# Editing a minibinder against a BLUF domain-containing protein

The binder covers a mostly helical surface on a BLUF domain-containing protein from Sphingomonadales. Small side chains lie among larger hydrophobic ones there, bordered by an acidic loop and the end of the chain.

Target sequence: MRRIIYISRSLVDGDPDAIAGIVAGSVAWNTTAGITGMLWSDCANFAQVIEGASDRIELTMERIRRDPSHTDITVLLDRSILSRQFGDWSMRCAGDDEASAHGTSFMIGFAMGERTAASKRLYEIVLSSHAGNVG

Starting binder sequence: MERKMREALKAAEKQDLDKLIEIKKEVVPMLPPKLRKLAERKLKKAIKDARGNSMMIRFVFFLLHLVIKYLASQ

Structure prediction before any mutation:
Amino acid sequence: MRRIIYISRSLVDGDPDAIAGIVAGSVAWNTTAGITGMLWSDCANFAQVIEGASDRIELTMERIRRDPSHTDITVLLDRSILSRQFGDWSMRCAGDDEASAHGTSFMIGFAMGERTAASKRLYEIVLSSHAGNVG
Amino acid sequence: MERKMREALKAAEKQDLDKLIEIKKEVVPMLPPKLRKLAERKLKKAIKDARGNSMMIRFVFFLLHLVIKYLASQ
Repeated sequence: MRRIIYISRSLVDGDPDAIAGIVAGSVAWNTTAGITGMLWSDCANFAQVIEGASDRIELTMERIRRDPSHTDITVLLDRSILSRQFGDWSMRCAGDDEASAHGTSFMIGFAMGERTAASKRLYEIVLSSHAGNVG
Repeated sequence: MERKMREALKAAEKQDLDKLIEIKKEVVPMLPPKLRKLAERKLKKAIKDARGNSMMIRFVFFLLHLVIKYLASQ
């Protein structure tokens, strides 16, 4: 089992229809590939975690790198894991709701522990993220 | 509000739930009534979860961050 956390710069500027399309496409791919994860979005950036089998993660990252919805992908974590922490969702855009609580807590804790420029960016993206349209 | 944000962050780093509850009692009453009721409901649930799982203290901080950011923007 493998986990990747990355941040990227959005090319869709927080457009909710574009973000919904990204999530739907990720759900379709991830369901078949056995990938699970969560997405945080502010207007300018994405942060994402994915978990799955290593070979499936490699194919999924190839798809992510080709996605024209973002650029400047920075990987903060790429590690072997024993069990999933984000296993409930093929993909979910995180909000301030209970379903997002565990994943948001995990990402804040990860970002606080790393103390790098990239982890500070992750921290800010997660804190600025709101499934915001419902808030 | 900048001071309250720094206090909340420091409390989250120390996993100090009691301090976060203290901050909640100071800032949530400052919200408009509809937002106050929503924040109280969400924070009550989050605090209950944090008593059972210390990792969830970070979610209490996240919700307080949203409240403080809103108040700072008014």

The binder has 74 residues, so every higher number below belongs to the target. Each variant is made from the best design so far, called the template, and compared with it. All structures are computational predictions, and the outcomes come from scoring their interfaces rather than from measurement.

## F59W

The binder's F59, in helix 4, becomes tryptophan. Its original contacts are unknown because the starting design cannot be placed reliably on the target. The variant scores below the start. Its placement is also uncertain, so contacts cannot explain the result.

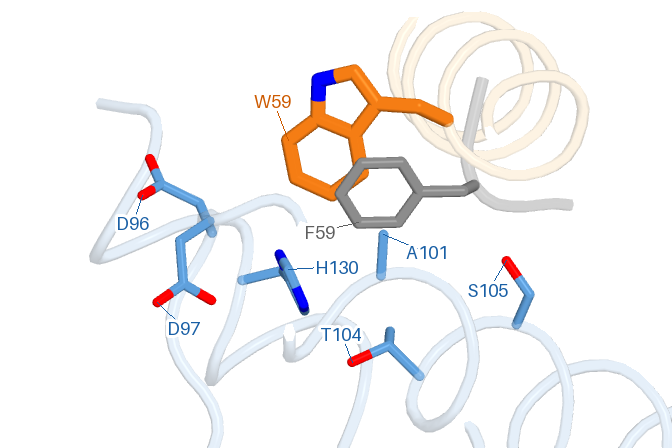
F59W near target D96, A101 and T104, with the old side chain gray, the new one orange and target residues blue. In every panel, a dashed line is a polar contact in that particular model; the text counts only contacts that most of the models share.

## M55Q

Glutamine replaces M55 in helix 4, whose partners are likewise undefined. The edit is predicted to be deleterious. No dependable binding arrangement emerges, and the start remains the template.

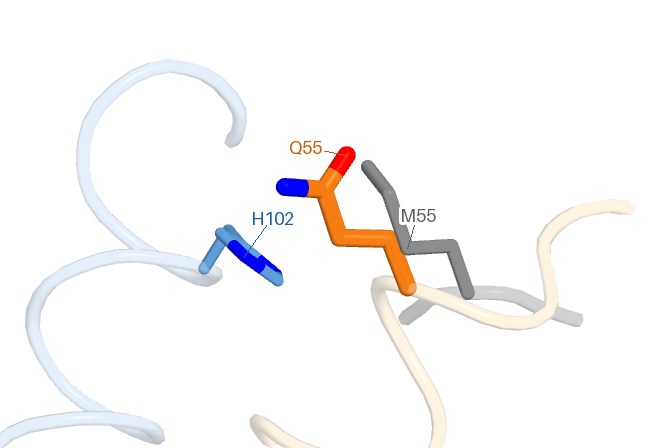
M55Q near target H102, with the old binder laid onto the new pose.

## A39Y

In helix 3, A39, also without assignable contacts, becomes tyrosine. This variant outperforms the start in silico and becomes the template. Y39 hydrogen-bonds to target D96 and rests against V134. By reaching two loops distant in sequence, the larger side chain may help settle the binder in one orientation.

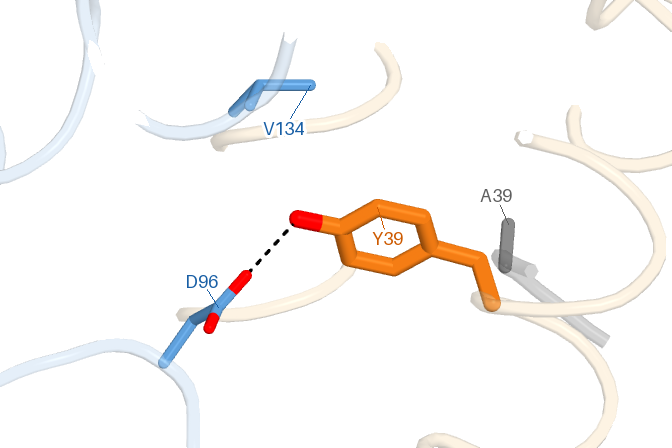
A39Y with target D96 and V134.

## F59W with Y39 present

F59 again becomes tryptophan. In this template it contacts target D96, A101 and T104 and has a backbone hydrogen bond to S105. The edit is predicted to strengthen binding and is kept.

W59 preserves those contacts and adds D97 and S100, although binder K42 stops packing against D96. The broader ring probably helps once Y39 has positioned the binder, which would explain why the same edit fared differently before.

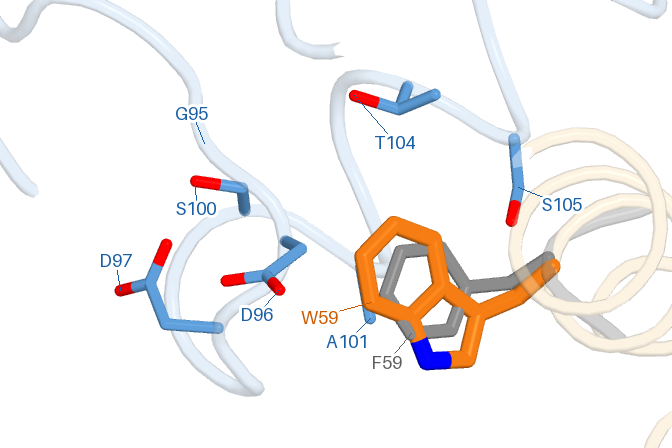
F59W with target D96, D97, S100, A101, T104 and S105.

## L63F

L63, a helix 4 residue that only grazes target D96, becomes phenylalanine. The variant scores far below the template and can no longer be placed reliably. There may be too little room for a rigid ring beside the acidic loop.

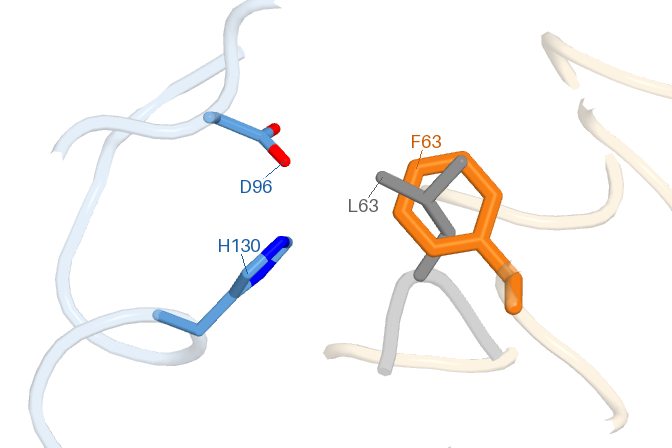
L63F with target D96 and H130.

## L66K

Lysine replaces L66, which lies in helix 4 against target H130. The change is predicted to be beneficial and carries forward. K66 hydrogen-bonds to the backbone of L127 and S129, suggesting that exposed carbonyls here suit an amine better than a purely hydrocarbon side chain.

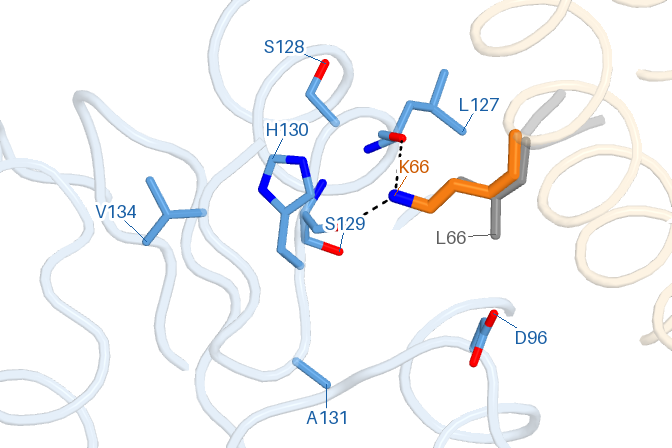
L66K with target L127, S129 and H130.

## L9E

L9 in helix 1, which leans on target Y123, becomes glutamate. The variant is superior by the score and takes over as template. E9 hydrogen-bonds to Y123, so the gain probably comes from engaging the tyrosine hydroxyl, which leucine cannot do.

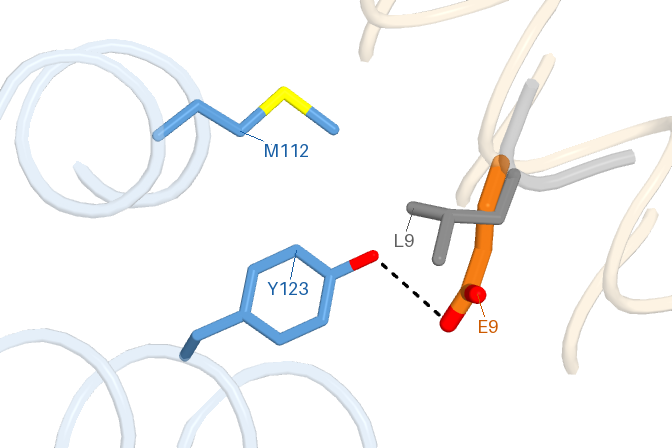
L9E with target M112 and Y123.

## A12M and R58K

A12 in helix 1, scarcely reaching target M112, becomes methionine, while R58 in helix 4, lying along S105, I108 and G109, becomes lysine. Together they are predicted to strengthen binding, and both are kept.

M12 packs against M112, and K58 retains arginine's partners. Elsewhere, E9 gains packing with Y123 and binder H65 hydrogen-bonds to the L127 backbone, while binder F61 loses M112 and Y123. Methionine's longer reach may help, but neither edit can be credited alone.

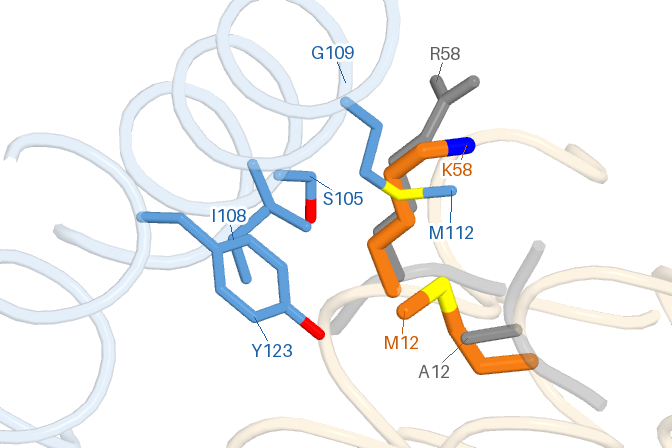
A12M and R58K with target S105, I108, G109 and M112.

## F62T

Threonine replaces F62, whose ring extends from helix 4 to target D96, T104, I108 and L127. This variant badly underperforms in silico. T62 keeps only L127, and E9 and H65 lose their hydrogen bonds. The small side chain apparently cannot span the patch or steady the surrounding contacts.

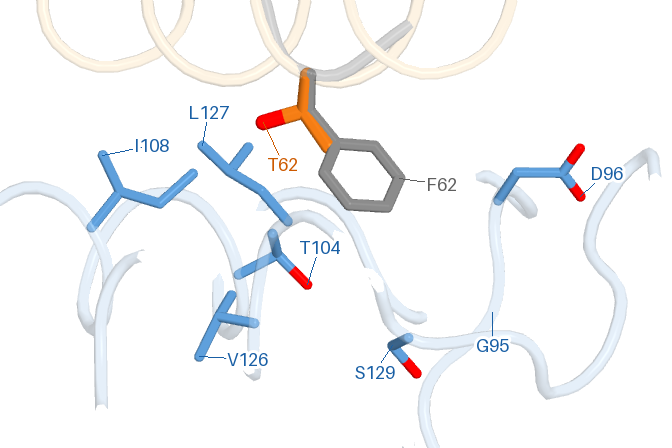
F62T with target D96, T104, I108 and L127.

## K45G and H65Q

K45 in helix 3, touching target E98, becomes glycine. H65 in helix 4, which contacts L127 and bonds to its backbone, becomes glutamine. The pair is predicted to be strongly deleterious, and the binder's placement becomes uncertain. Glycine may loosen the helix, or glutamine may be a poor substitute for the ring; the effects cannot be separated.

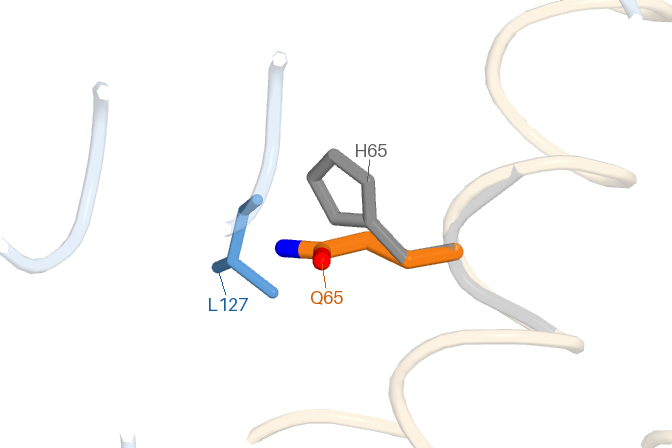
H65Q near target L127, with the variant laid onto the template's pose.

## K58H and F62H

Histidines replace both K58, alongside target S105, I108 and G109, and F62, against D96, T104, I108 and L127. The result is far inferior by the score. H58 keeps lysine's partners, but H62 loses D96 and I108, and the E9 and H65 hydrogen bonds disappear. A smaller, more polar ring at 62 is a plausible cause, though K58H may contribute.

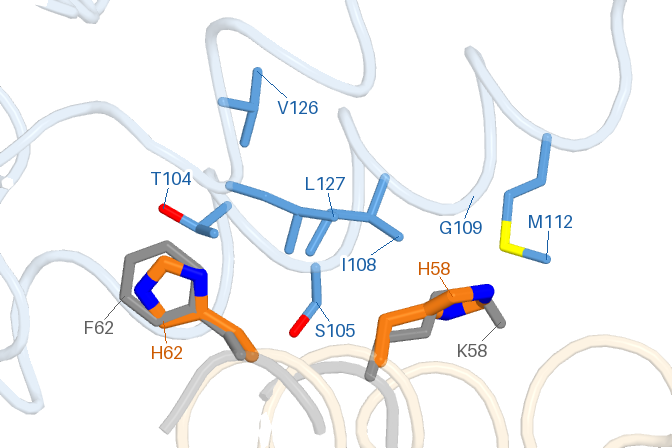
K58H and F62H with target T104, S105, I108, G109 and L127.

## W59Y

W59, covering target D96, D97, S100, A101 and T104, becomes tyrosine. This is predicted to weaken binding greatly. Y59 touches just T104 and S105, and the binder shifts, separating E9 from Y123 and M55 from H102. Tryptophan's size and shape seem to matter beyond aromatic character alone.

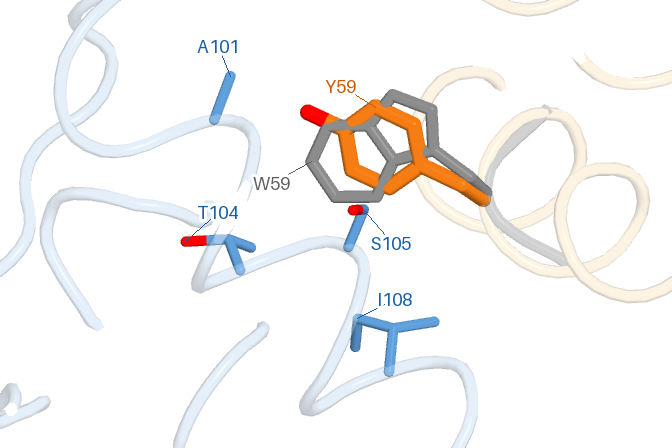
W59Y near target A101, T104 and S105, with the old binder laid onto the new pose.

## F61I

Isoleucine replaces F61, a helix 4 residue resting on target L127. The variant scores far below the template. I61 merely brushes Y123, and neighboring F62 loses I108, suggesting that the F61 ring both contacts the target and supports its neighbor.

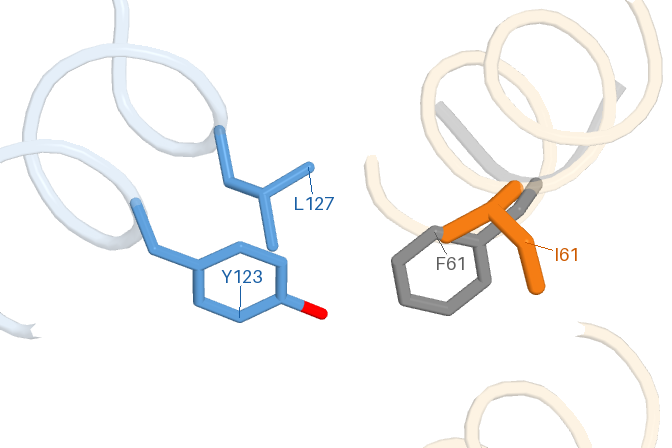
F61I with target Y123 and L127.

## H65Y

H65, which sits against target L127 and hydrogen-bonds to its backbone, becomes tyrosine. The edit is predicted to be roughly neutral and is not kept. Y65 retains the packing without the bond; perhaps its larger ring compensates.

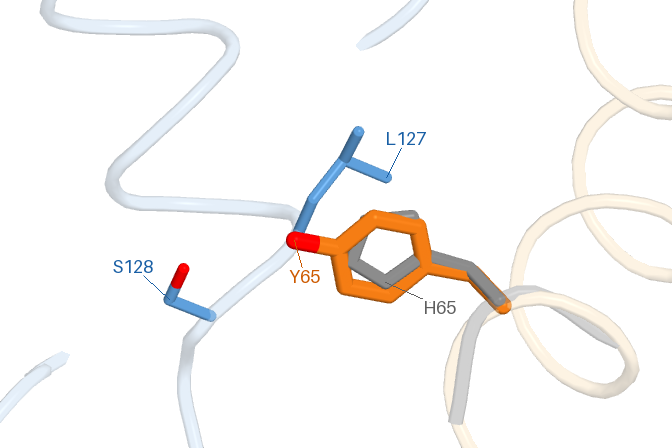
H65Y with target L127 and S128.

## F62A

Alanine takes the place of F62 opposite target D96, T104, I108 and L127. The variant underperforms in silico. A62 makes only glancing contact with T104, I108 and L127, probably leaving a gap. The contacts do not explain why this costs less than threonine.

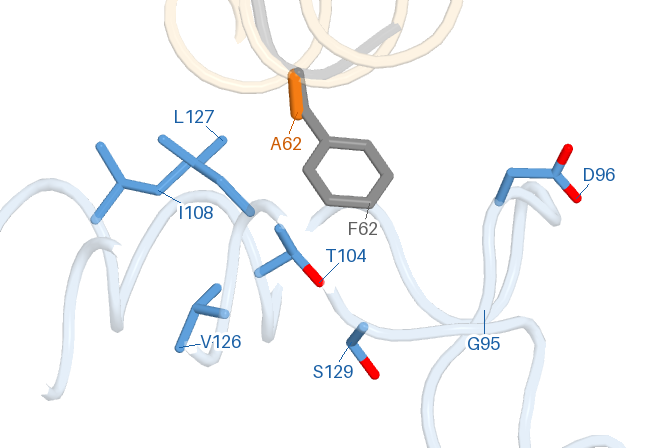
F62A with target D96, T104, I108 and L127.

## E13F

E13 in helix 1, at the fringe of target M112, becomes phenylalanine. The variant scores about level with the template, which stays. F13 and K58 now pack against M112, and M12 against Y123, so added contacts need not improve a design.

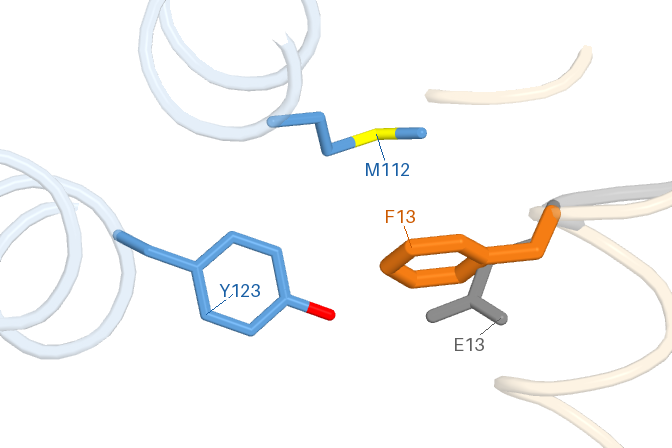
E13F with target M112 and Y123.

## M12I

M12, in contact with target M112, becomes isoleucine. Predicted binding is essentially unchanged, and the template is retained. I12 still meets M112, while E9 and H65 lose their hydrogen bonds and F61 gains Y123. These changes may offset one another.

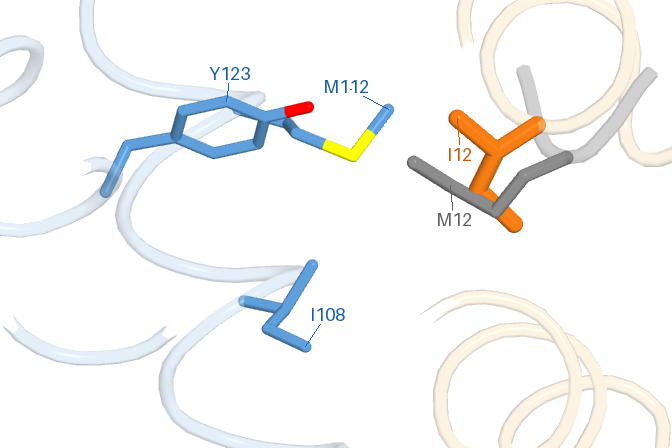
M12I with target I108, M112 and Y123.

## The design with L9E, A12M, A39Y, R58K, F59W and L66K

The best design carries these six edits, scores far above the start and has a confidently predicted interface.

Final sequence: MERKMREAEKAMEKQDLDKLIEIKKEVVPMLPPKLRKLYERKLKKAIKDARGNSMMIKWVFFLLHKVIKYLASQ

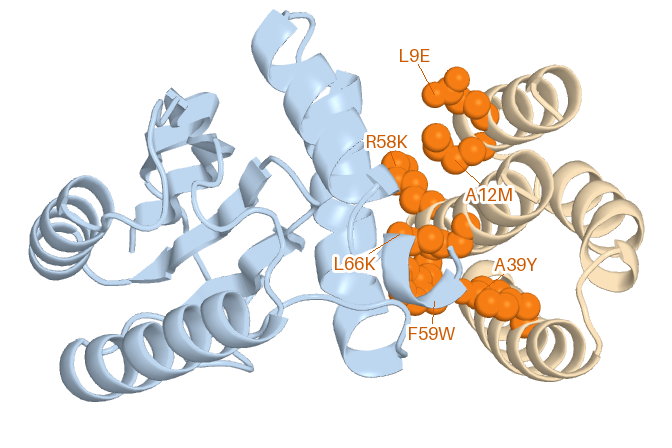
The final complex, with the target pale blue, the binder pale orange and side chains that differ from the start as orange spheres.

## What this target wants from a binder

The predictions favor an aromatic core on binder helix 4: tryptophan at 59 over target D96, D97, S100, A101 and T104, phenylalanine at 62 spanning D96, T104, I108 and L127, and phenylalanine at 61 against L127. Tyrosine at 39 links D96 to V134, and W59 is favored only after it is present.

Around this core, they favor polar groups with specific partners: glutamate at 9 for Y123, and lysine at 66, which in the final model bonds to the S129 backbone and touches V134. That model also has binder K42 in a salt bridge with D96. M12 and K58 are favored as a pair, while isoleucine at 12, phenylalanine at 13 and tyrosine at 65 are tolerated without clear gain.

The predictions argue against smaller side chains at 59, 61 or 62, against phenylalanine at 63, and against combining glycine at 45 with glutamine at 65.